The target is sirohydrochlorin cobaltochelatase from Acidobacteriota, possibly a single domain of it: MSVKTAIIVFAHGSSVESANEAVRSVTAAVAQSGGFGLVETAFLELASPDLPEAVARVAGKGAVHVIVAPYFLTLGIHLQRDLPRIIADILRRHPGLRIEVTEPLDGHPALRDIVLDRVKKALEC

The starting binder is a 114-residue nanobody: QVQLVESGGGLVQAGGSLRLSCAASGSDPTFIRTGWYRQAPGKQRELVAAIGLLGGTTYADSVKGRFTLSRDNAKNTVYLQMNSLKPEDTAVYYCNVRLASDYWGQGTQVTVSS

Co-folded model of the target and the binder:
Amino acid sequence: MSVKTAIIVFAHGSSVESANEAVRSVTAAVAQSGGFGLVETAFLELASPDLPEAVARVAGKGAVHVIVAPYFLTLGIHLQRDLPRIIADILRRHPGLRIEVTEPLDGHPALRDIVLDRVKKALEC
Amino acid sequence: QVQLVESGGGLVQAGGSLRLSCAASGSDPTFIRTGWYRQAPGKQRELVAAIGLLGGTTYADSVKGRFTLSRDNAKNTVYLQMNSLKPEDTAVYYCNVRLASDYWGQGTQVTVSS
Repeated sequence: MSVKTAIIVFAHGSSVESANEAVRSVTAAVAQSGGFGLVETAFLELASPDLPEAVARVAGKGAVHVIVAPYFLTLGIHLQRDLPRIIADILRRHPGLRIEVTEPLDGHPALRDIVLDRVKKALEC
Repeated sequence: QVQLVESGGGLVQAGGSLRLSCAASGSDPTFIRTGWYRQAPGKQRELVAAIGLLGGTTYADSVKGRFTLSRDNAKNTVYLQMNSLKPEDTAVYYCNVRLASDYWGQGTQVTVSS
């Protein structure tokens, strides 16, 4: 029961800062709605922190278990190959840490509901 | 374990050009970020240009339009083409790659005379 779990919402990153702030807002909403006390946003590139830095932050706050939630529709072939390698490198620096990666967003039924909501609102105008 | 070999620095007149290169060696070239930082005497090290795993590029505002970062994946090498050089570009330029940690080259001096 005393296992400390951190959530990292992991996105591509953008040179457009409003896009990065939108991801940080999702992370905050996940923390509040889910009741998670230790959360971070991480970016693959173009914004801070990157994934190794975000893991170091939550491990330094006592996390022994990290759940990485990819905020991507799909990982694509390059990241499918490379994300396990990045995680393996991170684990070499944190040998007692456990890291899990959830599925990306694509295929989740909530996406249909989101798209439908947007369309319905456009039709109301 | 990653080793970085930098080249291309030197002395150049203002308005001139230099091309820096950084060849990375090691058993696995999967880098989250590759790029160049610089440090002038008495200043903190600052990002100049970087390229991410999926090709996203970042440039410091002070070099945009003058410097171009490129990557040759076959040679595991990144290049920094520096045009329209100014005396304020004078610094030691460091190659950087990122895995779980940062790895740094030894640095190459760039001096721009007025």

The site on the target has a loop side, made up of His12, Leu44, Glu45, Leu46 and Asp50, and a helical side, which includes Pro52 and the stretch from His78 to Arg93. At the start, the binder's CDR2 lies against the loops, with Leu53, Leu54 and Gly56 making backbone hydrogen bonds to target Glu45. CDR1 and CDR3 reach the helices, and each supplies an arginine, Arg33 and Arg98, that forms a salt bridge with target Asp50.

Numbering runs sequentially along each chain and follows no antibody scheme. All structures and binding effects here are inferred by computation, not observed in experiments. Each round alters the best design so far, called the parent sequence.

Round 1 tries Leu53Tyr + Ala100Tyr. Besides its backbone bond, Leu53 rests against target Asp82, while Ala100 in CDR3 sits against target Asp89, Ile90 and Arg93. The variant is predicted to bind more weakly. It cannot be placed reliably on the target. One or both rings may be too large for the space, but the two changes cannot be separated.

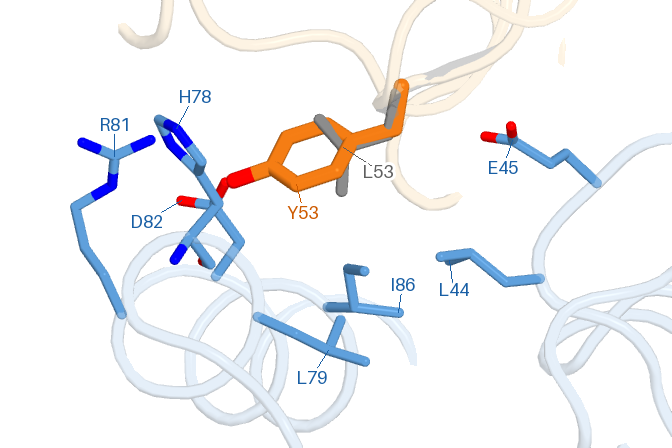
Leu53Tyr overlaid on the parent's pose, with the old side chain in gray, the new one in orange, and target residues including Glu45, His78 and Asp82 in blue. In every panel, a dashed line is a polar contact in that particular model; the text counts only contacts that most of the models share.

Round 2 makes Thr58Gln + Ser101Ile. Both old residues are at the rim, Thr58 in CDR2 grazing target Leu46 and Ser101 in CDR3 just reaching target Arg93. Predicted binding is improved, and the variant becomes the parent sequence. Gln58 now packs against target Leu46, and Ile101 against target Arg93. Larger side chains probably close gaps, and an arginine's aliphatic stem is a reasonable partner for isoleucine, though either change could account for the gain.

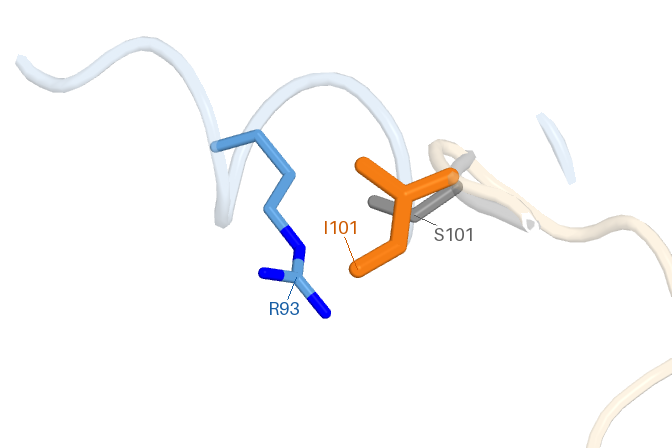
Ser101Ile beside target Arg93.

Round 3 is Thr30Val, at a CDR1 position that leans on target Asp82. The change is predicted to be beneficial and is kept. Val30 contacts target Arg85 and Ile86 as well as Asp82, while binder Leu53 gives up its packing against that aspartate. Valine has nearly the shape of threonine, with a methyl in place of the hydroxyl, so the gain likely reflects a better match to the nonpolar surface of target Ile86 and the stem of Arg85.

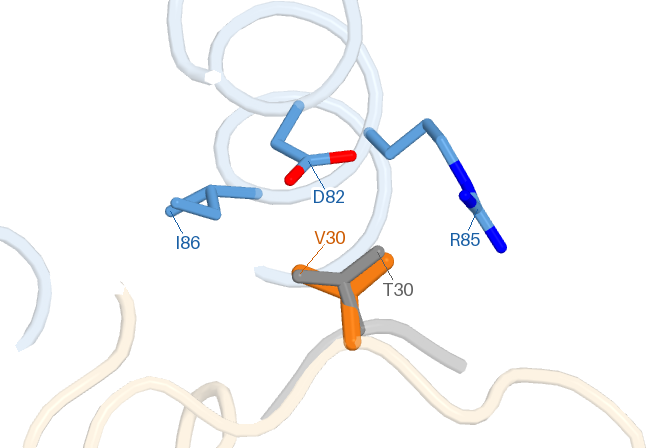
Thr30Val with target Asp82, Arg85 and Ile86.

Round 4 combines Val30Thr + Gln58Thr + Arg98Lys. In the parent sequence, Val30 covers that helical patch, Gln58 lies on target Leu46, and Arg98 pairs with target Asp50. The combination is strongly disfavored by the calculation, and no dependable binding pose emerges. Reverting position 30 presumably gives back the previous gain. Lysine keeps the charge but lacks arginine's reach and forked hydrogen-bonding group, which may add to the loss.

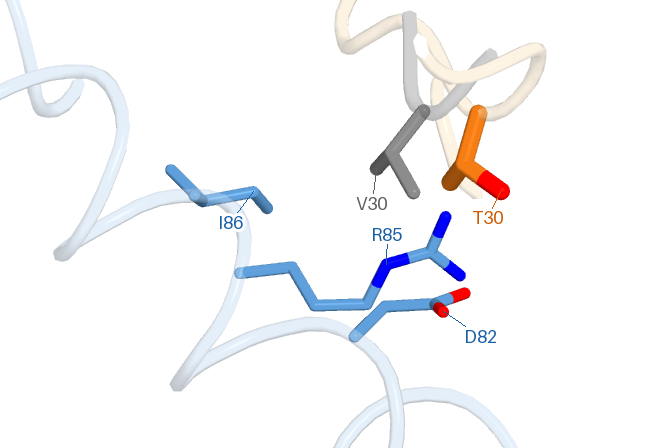
Val30Thr superimposed on the parent's pose, near target Asp82, Arg85 and Ile86.

Round 5 introduces Val30Gln + Gly52Phe + Leu99Pro. Val30 sits on target Asp82, Arg85 and Ile86, whereas Gly52 only brushes target Glu45, and Leu99 lightly touches target Pro52 and Asp89. Predicted binding is greatly reduced, and the binder's placement becomes uncertain. Each change is a plausible cause: a polar group on the helical patch, a ring where there was no side chain, and a proline constraining the CDR3 backbone.

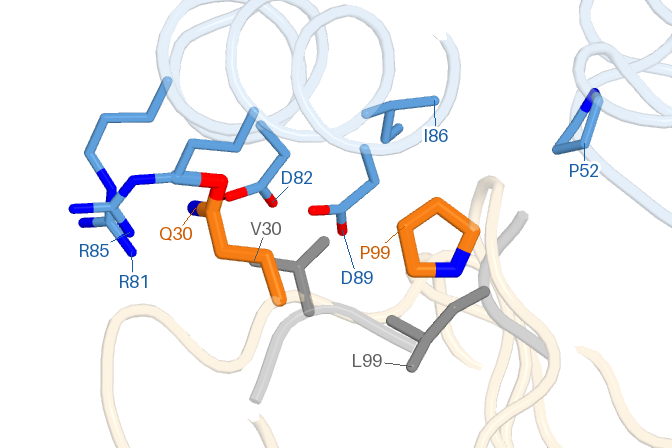
Val30Gln and Leu99Pro, with target residues including Pro52, Asp82, Ile86 and Asp89.

Round 6 tests Thr57Ile in CDR2, where the threonine makes glancing contact with target Leu46. The variant is predicted to bind more tightly and takes over as the parent sequence. Ile57 is just as marginal a contact, and binder Gln58 actually loosens its hold on target Leu46, so the contacts do not explain the gain.

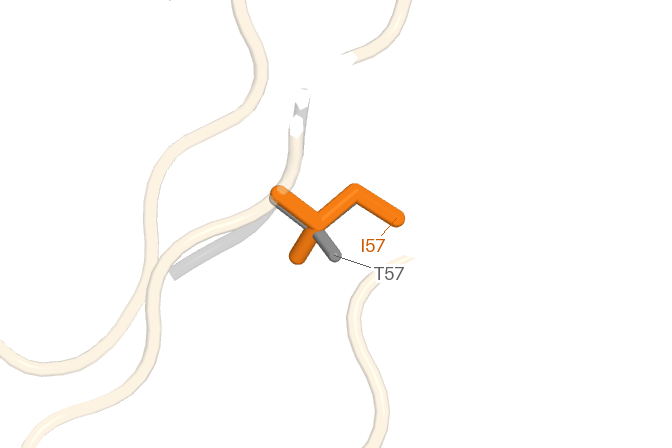
Thr57Ile, with no target residue near enough to be drawn.

Round 7 makes Leu54Ile + Ala100Ser + Ile101Ser. Leu54 nestles against target His12 and Leu44, Ala100 against target Asp89 and Ile90, and Ile101 against target Arg93. Together the changes are predicted to diminish binding sharply. Yet Ile54 keeps the old contacts and adds packing with target Glu45 and His78, while Ser100 and Ser101 hydrogen-bond to target Asp89 and Arg93, respectively. More contacts need not mean a better fit. Branching close to the backbone may be awkward at position 54, or an exposed hydrogen bond may not repay the loss of Ile101's nonpolar surface.

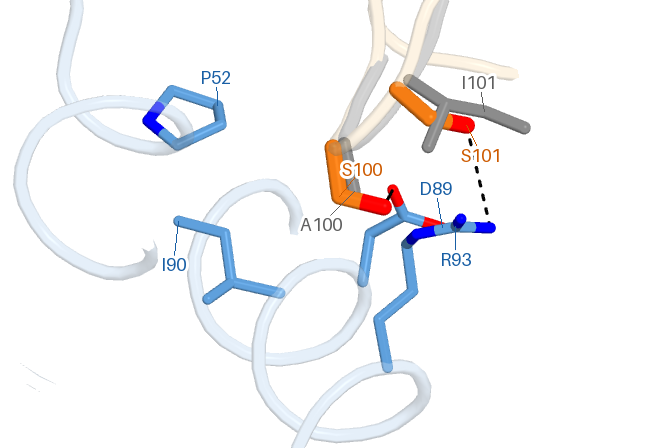
Ala100Ser and Ile101Ser with target Pro52, Asp89, Ile90 and Arg93.

Round 8 tries Pro29Tyr + Leu54Phe + Gln58Tyr. Pro29 in CDR1 skims target Arg85, Leu54 lies on target His12 and Leu44, and Gln58 now hardly reaches target Leu46. The variant is predicted to bind much more weakly and has no well-defined pose. Crowding by the new rings is a reasonable guess, particularly at the already packed position 54, but no single change can be blamed.

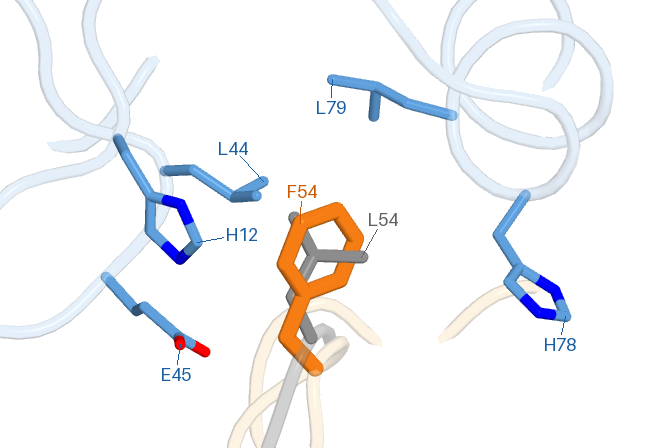
Leu54Phe among target His12, Leu44, Glu45, His78 and Leu79.

Round 9 pairs Phe31Ile + Leu54Met. Phe31 in CDR1 has no consistent contact with the target, while Leu54 has its seat on target His12 and Leu44. The pair is predicted to be strongly deleterious. Met54 retains that seat and extends to target His78, and Ile31 stays out of the interface. Elsewhere, binder Leu53 regains target Asp82, and binder Tyr103 hydrogen-bonds to target Arg93. Nothing in these contacts accounts for the drop.

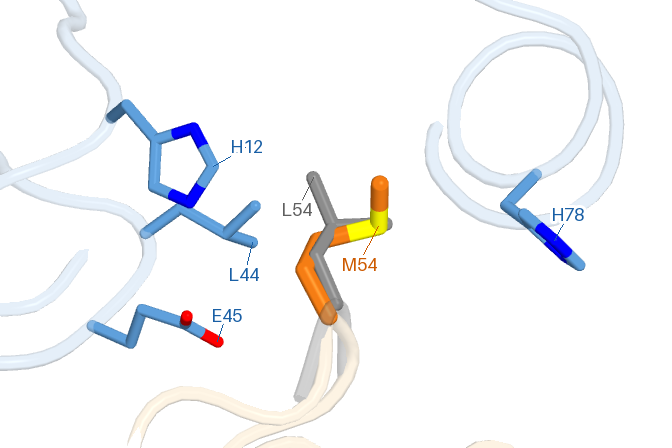
Leu54Met with target His12, Leu44, Glu45 and His78.

Round 10 is Gly56Arg + Ile57Phe. Gly56 makes a backbone hydrogen bond to target Glu45, and Ile57 sits at the edge of target Leu46. Predicted binding is reduced. Arg56 forms a salt bridge with target Glu45, packs against it and Leu46, and hydrogen-bonds to the target backbone at His12 and Gly13. Binder Tyr103 again reaches target Arg93. However, the glycine's backbone bond is gone, and ordering and desolvating an arginine may cost more than the new bonds return. Phe57, still peripheral, could also contribute.

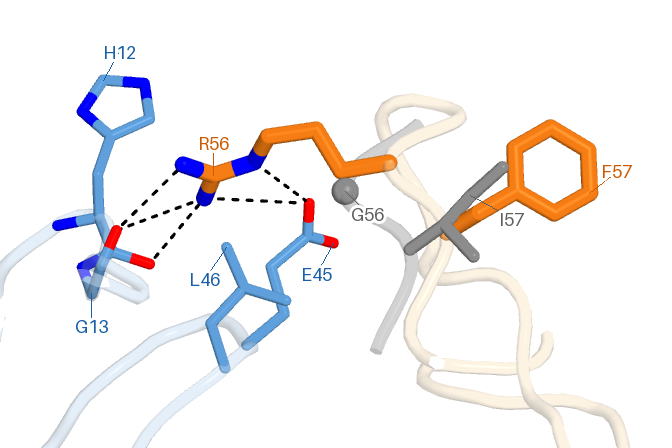
Gly56Arg and Ile57Phe beside target His12, Gly13, Glu45 and Leu46.

Round 11 takes Leu54Met alone, replacing the leucine that rests on target His12 and Leu44. The change is disfavored by the calculation. Met54 preserves those contacts and the backbone bond, and adds packing with target Glu45 and His78. Methionine is more flexible than leucine, so in this parent sequence the extra reach may not cover the cost of holding it still.

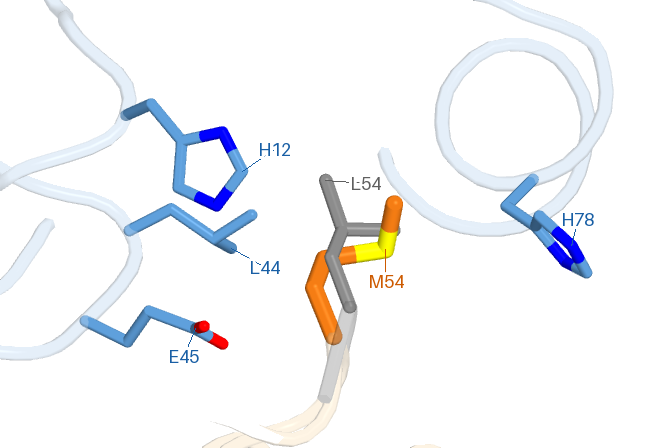
Leu54Met and the neighboring target residues His12, Leu44, Glu45 and His78.

Round 12 puts a shorter side chain opposite target His12 and Leu44, with Leu54Val. This is predicted to diminish binding greatly, and the model no longer settles on a pose. Valine probably falls short of the surface that leucine covers. Like the isoleucine of round 7, it also branches at the beta carbon, which may strain a loop that binds through its backbone.

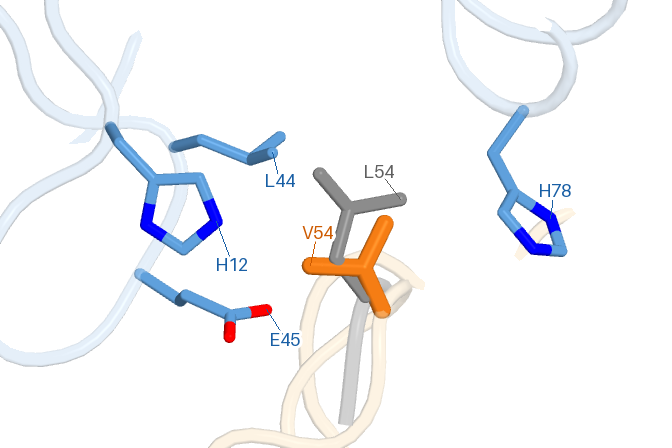
Leu54Val with target His12, Leu44, Glu45 and His78.

Round 13 isolates Phe31Ile, at the CDR1 position with no lasting target contact. The variant is predicted to bind far more weakly. Ile31 has no steady partner on the target either, so the effect is presumably indirect. The ring may support the loop that presents binder Val30, Ile32 and Arg33. This change could well explain much of the loss in round 9.

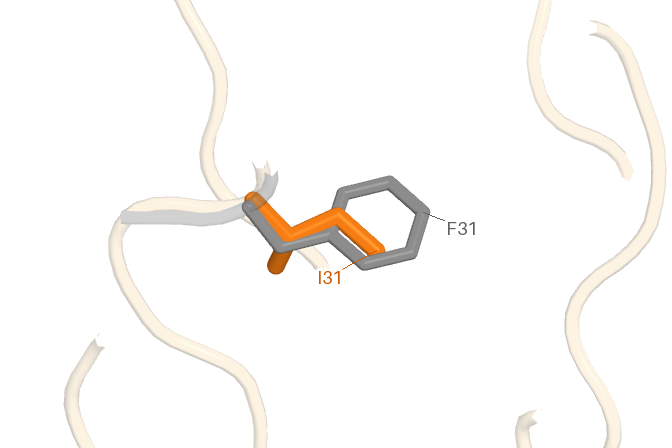
Phe31Ile, with no target residue close enough to appear.

Round 14 tests Leu99Phe, where the CDR3 leucine just grazes target Pro52 and Asp89. Predicted binding is sharply reduced, leaving no trustworthy pose to inspect. A light contact does not guarantee spare room, and a rigid ring might displace the binder's adjacent Arg98 and Ala100.

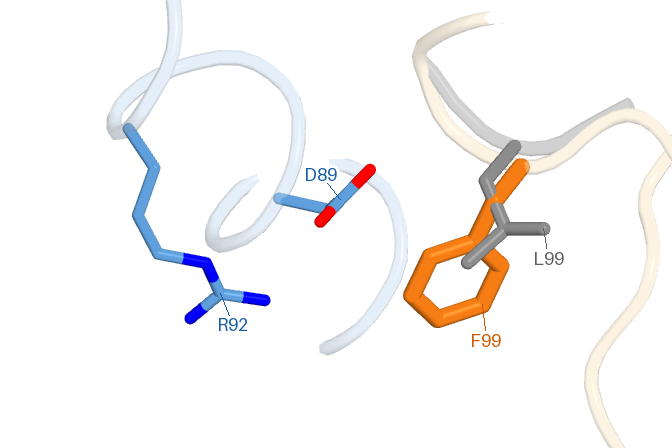
Leu99Phe near target Asp89 and Arg92.

Round 15 makes Gly52Asn, at a glycine in faint contact with target Glu45. The change is predicted to be highly deleterious, and the complex cannot be modelled with confidence. Along with the phenylalanine of round 5, this suggests that position 52 either lacks space for a side chain or needs glycine's backbone freedom.

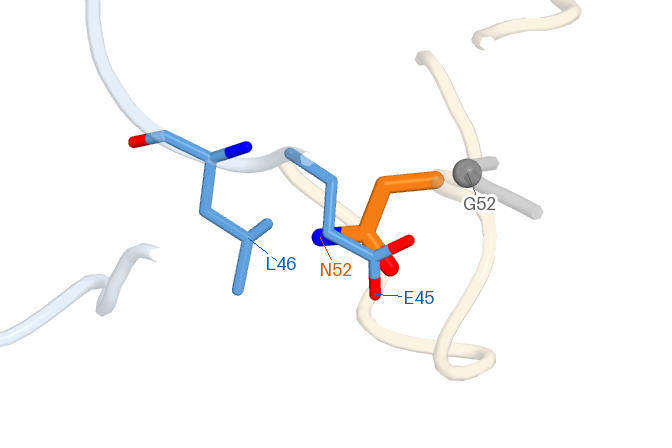
Gly52Asn overlaid on the parent's pose, beside target Glu45 and Leu46.

Round 16 applies Pro29Gly + Leu54Met + Ala100Ser to the parent sequence, still that of round 6. Pro29 brushes target Arg85, Leu54 lies against target His12 and Leu44, and Ala100 against target Asp89 and Ile90. The combination is predicted to boost binding and is kept. Met54 adds target His78 and Leu79 to the leucine's contacts. Ser100 retains the alanine's packing and hydrogen-bonds to target Asp89 and Arg93, and binder Tyr103 also bonds to that arginine. Gly29 remains peripheral. Since Met54 is disfavored alone and Ser100 also appears in the disfavored round 7, context seems to matter. Glycine may relax CDR1 and let the other loops seat better, but no variant isolates it.

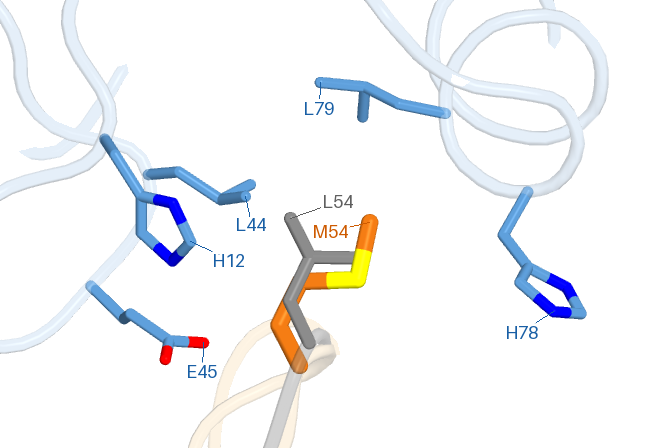
Leu54Met among target His12, Leu44, Glu45, His78 and Leu79.

The round 16 design is the best overall, carrying Pro29Gly + Thr30Val + Leu54Met + Thr57Ile + Thr58Gln + Ala100Ser + Ser101Ile. It is predicted to bind much more tightly than the start, with moderate confidence in the modelled interface.

Its sequence is: QVQLVESGGGLVQAGGSLRLSCAASGSDGVFIRTGWYRQAPGKQRELVAAIGLMGGIQYADSVKGRFTLSRDNAKNTVYLQMNSLKPEDTAVYYCNVRLSIDYWGQGTQVTVSS

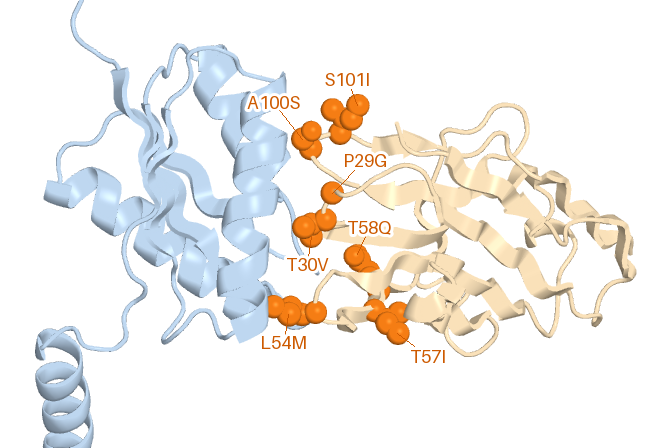
The whole final complex, with the target in pale blue, the binder in pale orange, and side chains that differ from the start as orange spheres.

For this target, the predictions favor a binder that holds both the loops and the helices. On the loop side, binder positions 53, 54 and 56 make backbone hydrogen bonds to target Glu45, with glycine preferred at 52 and, less certainly, at 56. Position 54 needs a nonpolar side chain that reaches target His12 and Leu44: leucine, or methionine when accompanied by binder Gly29 and Ser100. Binder Arg33 and Arg98 pair with target Asp50 in both the starting and final designs, although neither is varied alone.

On the helices, the predictions favor compact nonpolar packing, with binder Val30 on target Asp82, Arg85 and Ile86, and the unchanged binder Ile32 on target Pro52 and Ile86. A small residue at binder position 100 suits target Asp89 and Ile90, while binder Ile101 and Tyr103 engage target Arg93. Phe31 is worth keeping in the binder, and isoleucine is preferred to threonine at 57, although contacts explain neither. The clearest things to avoid are asparagine at 52, valine at 54, isoleucine at 31 and phenylalanine at 99. More broadly, every variant that adds an aromatic ring to these loops is disfavored by the calculation, and extra contacts alone are a poor guide to predicted binding.